User: The target is a bacterial transcriptional regulator of the PadR-like family.

Target sequence: MSRTASPRARSTNPEVPRRNGQPRVLSRGDLRLLVLALIGEQPRHGYELMQLISNQFMQAYTPSAGTMYPLLASFEQAGWIEAEEVDGKRIFRITAAGEFELKVQRTQVRLAQRRAFDRAREITKASLPPPLAGALREFKRALVHHHGRWAEGEAEEVAALLTRASALLNGAAGSESQAFSTTQPD

Starting minibinder: MSDFEELSEFLSQSPDGRRFLEGLRDAGNDDDAIFELQQRLLKIQNRGGASLEERKKYMKAFHMATLD

The predicted pose of the binder on its target:
Amino acid sequence: MSRTASPRARSTNPEVPRRNGQPRVLSRGDLRLLVLALIGEQPRHGYELMQLISNQFMQAYTPSAGTMYPLLASFEQAGWIEAEEVDGKRIFRITAAGEFELKVQRTQVRLAQRRAFDRAREITKASLPPPLAGALREFKRALVHHHGRWAEGEAEEVAALLTRASALLNGAAGSESQAFSTTQPD
Amino acid sequence: MSDFEELSEFLSQSPDGRRFLEGLRDAGNDDDAIFELQQRLLKIQNRGGASLEERKKYMKAFHMATLD
Repeated sequence: MSRTASPRARSTNPEVPRRNGQPRVLSRGDLRLLVLALIGEQPRHGYELMQLISNQFMQAYTPSAGTMYPLLASFEQAGWIEAEEVDGKRIFRITAAGEFELKVQRTQVRLAQRRAFDRAREITKASLPPPLAGALREFKRALVHHHGRWAEGEAEEVAALLTRASALLNGAAGSESQAFSTTQPD
Repeated sequence: MSDFEELSEFLSQSPDGRRFLEGLRDAGNDDDAIFELQQRLLKIQNRGGASLEERKKYMKAFHMATLD
């Protein structure tokens, strides 16, 4: 076994569900580093920070306001950020002390970014039941191998199957035929 | 237009974005390369002023294009 694996540094272990059944996605220490780095890129609102973290996890995780705002308050108390009110909303801006802290912590920030990246991809893969994950992988492989060799009517047949699968996921089985019919390709 | 086609159009409008697309074609399944591409995508989105909705769409498209 070599070091070629993408080792996640120490991070929360999702193997055992906790609290009330919620696995931990991102350690508090990593969240702190990610948030400070985001503010260091440009001034940001607290809601924006929650959404930017959420986007990195494809919405599978969003830090709550109860997590985010105490974190921001701790940064203010440390002198690393300051708030400015613009149009009734607070914008957080990094200070020189915060920039220095990011510089001192740059390796730790990068490791936190990598752990978040690895975790987000793990969550995305695990959110699919194994049969569905396998089927999607095989379908993607088939598309690559197919390489534009579409027989007459074949694309329509594949589209119909995908439309039925989508309808199943949406629970709107009664409307799937109507929606598909109105989008029937020529 | 697919989300990936929208991402590609956004990226093609700048030299940094075009280099990103070249890197994406070359990365294959190399998670180290894909991580570096994600970091570059975040910077390009900041410089291009992408809205929160565009960032959501583009990050999703990026991960869908790069997952095994």

Every structure and outcome here is a prediction, and none comes from measurement.

Round 1 is His63Ser/Asp68Tyr. Binder His63, in helix 4, lies against target Met58, Phe117 and Arg121 and hydrogen-bonds to that arginine, while the terminal Asp68 forms a salt bridge with target Lys125. Would swapping the template, our best design so far, for this variant improve binding?

Advisor: No, it is a large predicted setback, with no reliable placement of the binder. Losing the ring's packing or the salt bridge could be responsible, but the two changes can't be separated.

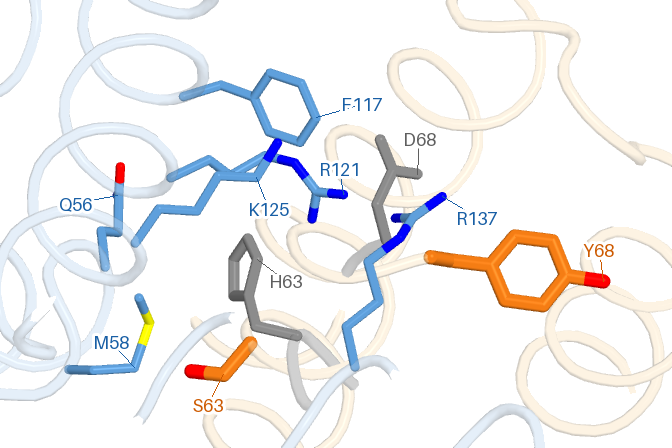
His63Ser/Asp68Tyr overlaid on the template's pose, with old side chains gray, new ones orange and target residues, including Met58, Phe117, Arg121 and Lys125, blue. Each close-up shows one of several predicted models, with close polar atoms joined by dashes; only those that persist from model to model count as bonds in the text.

User: Binder Phe35, in helix 3, nestles among target Arg110, Gln113, Arg114 and Phe117. Does the Phe35Asn variant lose affinity?

Advisor: Yes, predicted affinity falls sharply, and no dependable complex emerges. A small polar amide probably can't replace a ring that covers both an aromatic neighbor and the arginines' hydrocarbon stems.

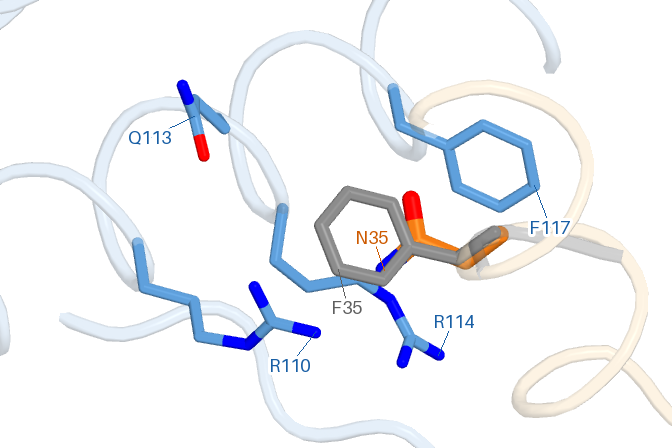
Phe35Asn overlaid on the template's pose beside target Arg110, Gln113, Arg114 and Phe117.

User: Binder Asp32, in helix 3, pairs with target Arg114. Binder Arg55, in helix 4, touches target Leu52 and sits near the like-charged Arg44. What happens to binding with Asp32Trp/Arg55Tyr?

Advisor: Predicted binding decreases greatly. The tryptophan rests on target Arg114, and the tyrosine on target Leu52 and Asn55. Binder Lys60 reaches target Met58, while binder His63 stops packing against target Arg121. The lost salt bridge may outweigh any relief from repulsion, though either change could be to blame.

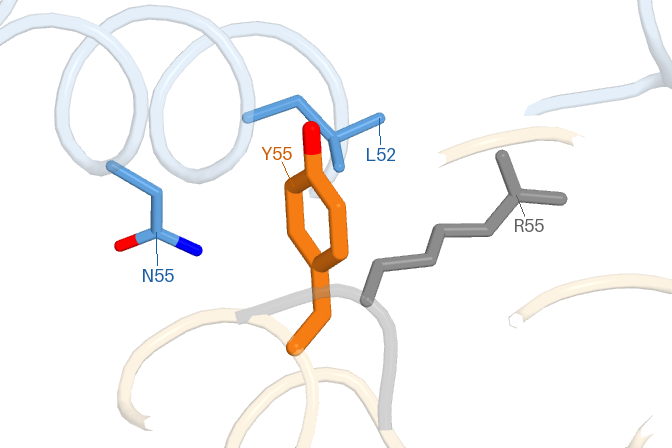
Arg55Tyr with target Leu52 and Asn55.

User: Binder Gln38, in helix 3, leans on target Phe117. Should Gln38Ile be avoided?

Advisor: Yes, modelled binding drops steeply, and the binder's position becomes uncertain. Although isoleucine is hydrophobic, its branch near the backbone may fit this spot less well than flexible glutamine.

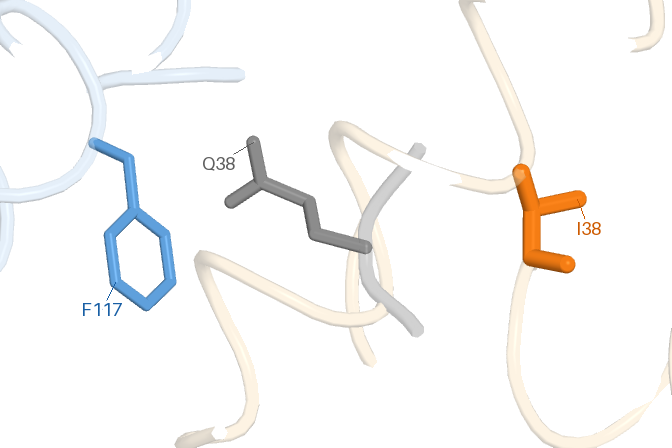
Gln38Ile overlaid on the template's pose beside target Phe117.

User: Binder Asn46, in helix 3, hydrogen-bonds to target Glu41 and Arg44, and binder Asp68 pairs with target Lys125. Does Asn46Asp/Asp68Tyr reduce binding?

Advisor: Yes, it greatly reduces predicted binding, leaving no trustworthy arrangement. Aspartate lacks asparagine's hydrogen-bond donor and may repel target Glu41. However, Asp68Tyr also features in the first round's loss, so it is equally suspect.

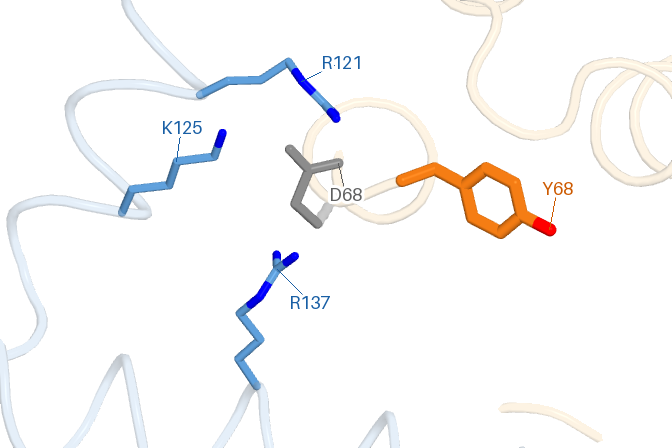
Asp68Tyr overlaid on the template's pose near target Arg121, Lys125 and Arg137.

User: Binder Phe35 contacts target Arg110, Gln113, Arg114 and Phe117, and binder Gln39, a turn along, also touches Gln113. Would Phe35Ser/Gln39Leu improve on the template?

Advisor: No, it is a major computed setback, without a credible docked structure. Removing the ring is the likelier cause, since Phe35Asn alone has a similar effect.

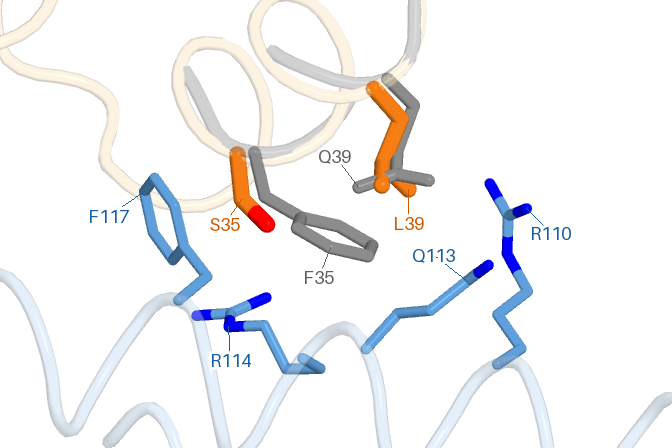
Phe35Ser/Gln39Leu overlaid on the template's pose beside target Arg110, Gln113, Arg114 and Phe117.

User: Binder Glu36, in helix 3, forms a salt bridge with target Arg110. Does Glu36Gln lose affinity?

Advisor: No, predicted affinity is roughly preserved. The glutamine only grazes Arg110, suggesting that this bridge contributes little. The starting design remains the template.

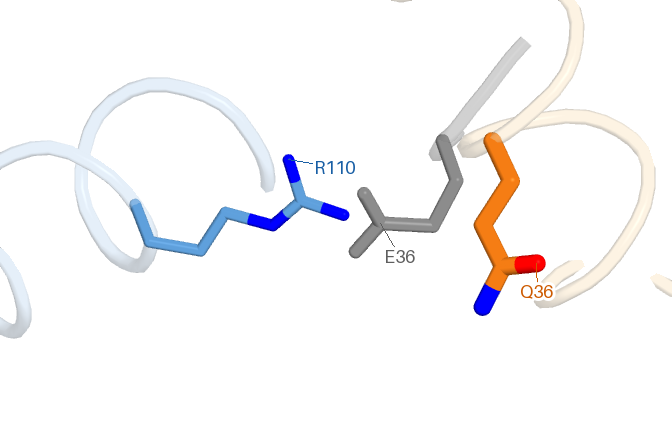
Glu36Gln with target Arg110.

User: Binder Ile34, in helix 3, sits against target Phe117 and Arg121. What happens with Ile34Leu?

Advisor: Predicted binding increases, and this becomes the template. The leucine keeps only the Phe117 contact, while binder Lys60 now meets target Met58. Leucine favors helices more than isoleucine does, and its more distant branch may settle better against the ring.

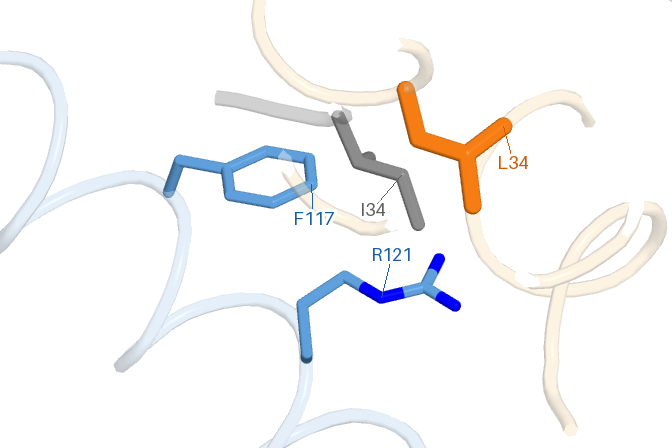
Ile34Leu with target Phe117 and Arg121.

User: Binder Gln45, in helix 3, has no lasting target contact, and binder Lys56, in helix 4, touches target Asn55 and Gln59. Should Gln45Met/Lys56Arg be avoided?

Advisor: No, it boosts predicted binding, and both changes join the template. The methionine also lacks a steady partner, and the arginine keeps only Gln59. Binder Gln39 gains a hydrogen bond to target Gln113 and binder Leu67 reaches target Leu128, while binder Lys60 leaves target Met58. These contacts don't reveal which change helps.

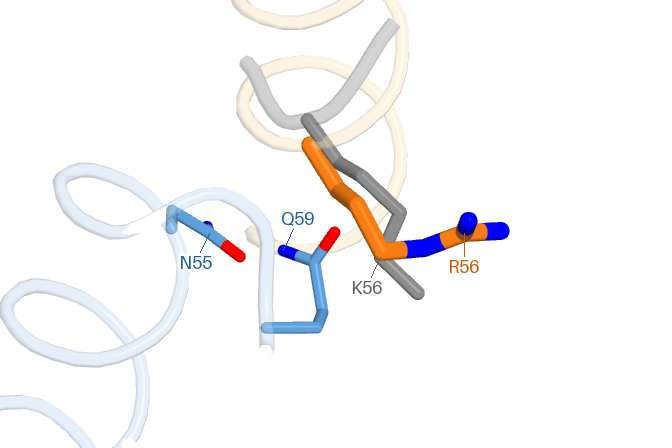
Lys56Arg with target Asn55 and Gln59.

User: Binder Arg56 touches target Gln59. Binder His63 now lies among target Met58, Phe117, Ala120, Arg121 and Thr124, hydrogen-bonding to Arg121. Does Arg56Lys/His63Phe reduce binding?

Advisor: No, modelled binding holds, and the template stays. The lysine touches target Asn55 and Gln59, and the phenylalanine keeps histidine's neighbors without its hydrogen bond. Among other adjustments, binder Asp31 gains a salt bridge to target Arg121. Filling the site with a ring may be what matters at position 63.

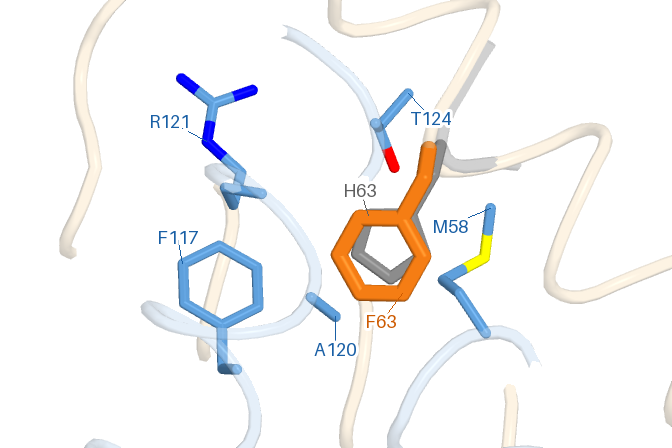
His63Phe with target Met58, Phe117, Ala120, Arg121 and Thr124.

User: Would Arg56Lys alone, at that contact with target Gln59, improve the template?

Advisor: No, it is predicted to be a lateral move. The lysine still touches Gln59, and binder Lys60 replaces binder Met59 against target Met58. This points to Gln45Met as the source of the earlier gain, perhaps through helix stabilization, since no direct contact explains it.

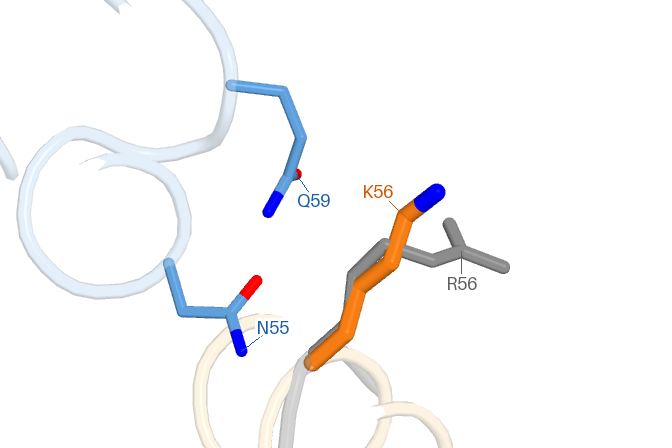
Arg56Lys with target Asn55 and Gln59.

User: Binder Thr66, in helix 4, makes backbone and side-chain hydrogen bonds with target Arg121. Does Thr66Ser lose affinity?

Advisor: Yes, much of the predicted affinity is lost. Serine keeps those bonds, but the binder shifts: its Phe4 and Arg25 reach target Leu143 and His145, while its Gln39 and Asn46 lose hydrogen bonds to target Gln113 and Arg44. Threonine's methyl group may help hold the helix end in place.

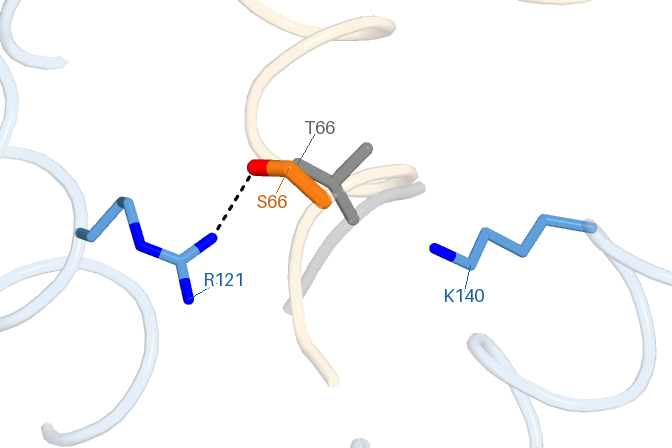
Thr66Ser near target Arg121 and Lys140, with the template overlaid on the variant's pose.

User: Binder Asp31, in helix 3, only brushes target Arg114, Phe117 and Arg121. What happens if Asp31Arg is introduced?

Advisor: Computed binding stays put, as does the template. The arginine forms a salt bridge with target Asp118 but approaches the positive Arg114 and Arg121, so attraction and repulsion may cancel.

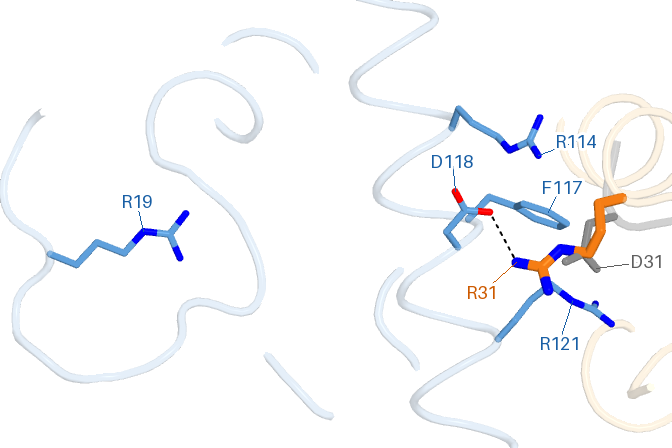
Asp31Arg with target Arg114, Phe117, Asp118 and Arg121.

User: Binder Phe35 and His63 both touch target Phe117, the first also meeting target Arg110 and Arg114, the second Met58 and Arg121. Should Phe35Glu/His63Asp be avoided?

Advisor: Yes, predicted binding drops heavily, and no convincing complex remains. Acids might seem suited to these arginines, but charge apparently can't make up for removing both rings.

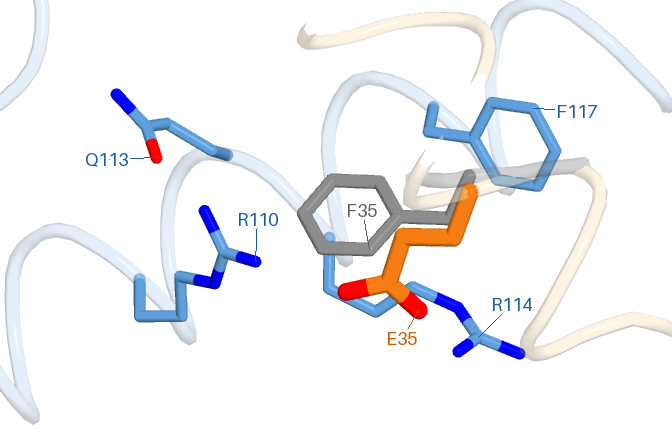
Phe35Glu overlaid on the template's pose beside target Arg110, Gln113, Arg114 and Phe117.

User: Binder Asp31 skims target Arg121, which binder His63 both rests against and hydrogen-bonds to. Does Asp31Arg/His63Phe reduce binding?

Advisor: No, binding is expected to hold, and the template is unchanged. The phenylalanine preserves the packing, while the new arginine sits near the like charge of Arg121. That target residue loses a hydrogen bond to binder Thr66 but gains a salt bridge with binder Asp68, which may compensate.

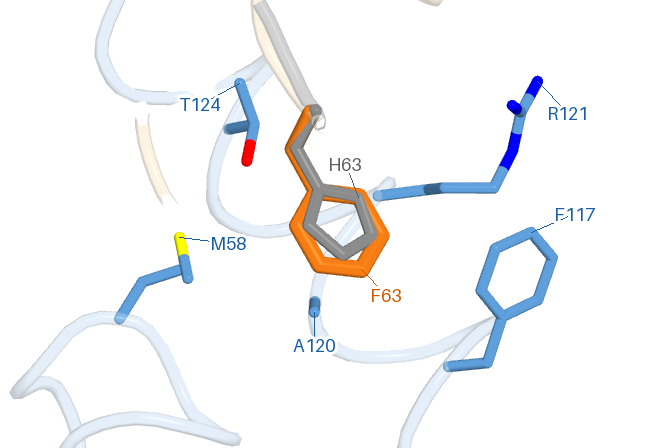
His63Phe amid target Met58, Phe117, Ala120, Arg121 and Thr124.

User: Binder Gln39 touches and hydrogen-bonds to target Gln113, and binder Arg56 contacts target Gln59. Would switching to Gln39Leu/Arg56Lys be an improvement?

Advisor: No, the prediction is about level, so neither change is kept. Both new side chains retain their packing partners, and the hydrogen bond seems dispensable. That further implicates Phe35Ser in the Phe35Ser/Gln39Leu loss.

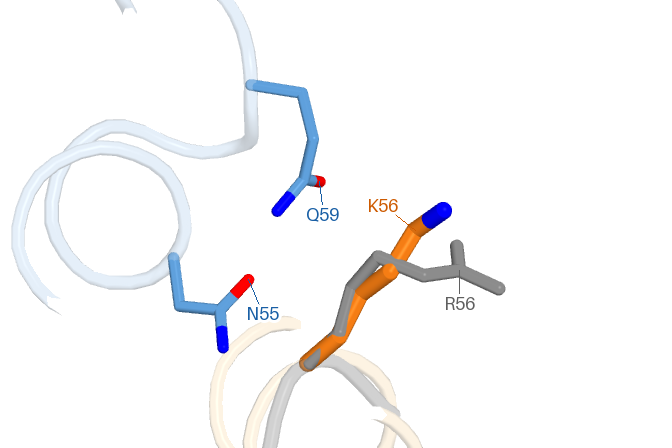
Arg56Lys beside target Asn55 and Gln59.

User: Binder His63 fills the site lined by target Met58, Phe117, Ala120, Arg121 and Thr124. Does His63Phe alone lose affinity?

Advisor: No, computed affinity is preserved, and the template stands. The ring keeps all those neighbors but loses the hydrogen bond to Arg121, which pairs with binder Asp31. Packing again appears to matter more than that bond.

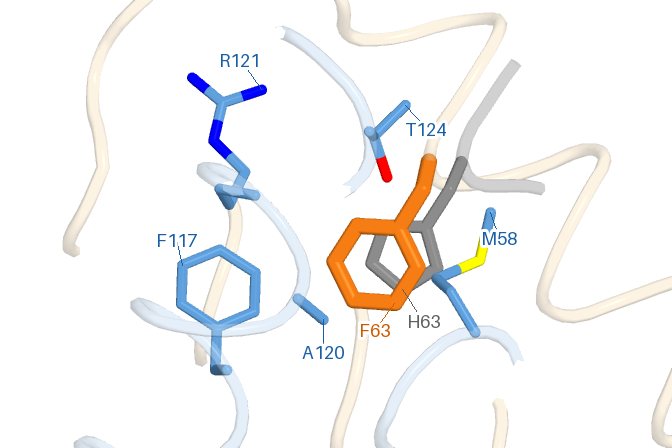
His63Phe beside target Met58, Phe117, Ala120, Arg121 and Thr124.

User: Which design is best overall?

Advisor: The Ile34Leu/Gln45Met/Lys56Arg design, which has a confidently modelled interface and is predicted to bind far better than the start.

Final sequence: MSDFEELSEFLSQSPDGRRFLEGLRDAGNDDDALFELQQRLLKIMNRGGASLEERRKYMKAFHMATLD

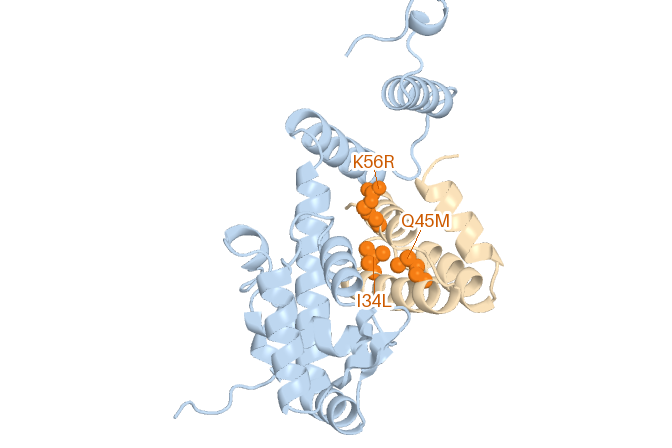
The final complex, with the target pale blue, the binder pale orange and the Ile34Leu/Gln45Met/Lys56Arg side chains as orange spheres.

User: What does this target want from a binder?

Advisor: The predictions favor binder helices 3 and 4 packed around target Phe117 and its neighboring arginines. On the binder, that means phenylalanine at 35, leucine at 34, glutamine at 38, a histidine or phenylalanine ring at 63, and threonine at 66. Methionine at 45 seems to help indirectly, while positions 31, 36, 39 and 56 tolerate the alternatives discussed.

They also favor keeping binder Asp32 opposite target Arg114, binder Asn46 by target Glu41 and Arg44, and the binder's terminal Asp68, though that evidence comes only from paired changes. They disfavor small polar or acidic replacements for the rings, isoleucine at 38 and serine at 66.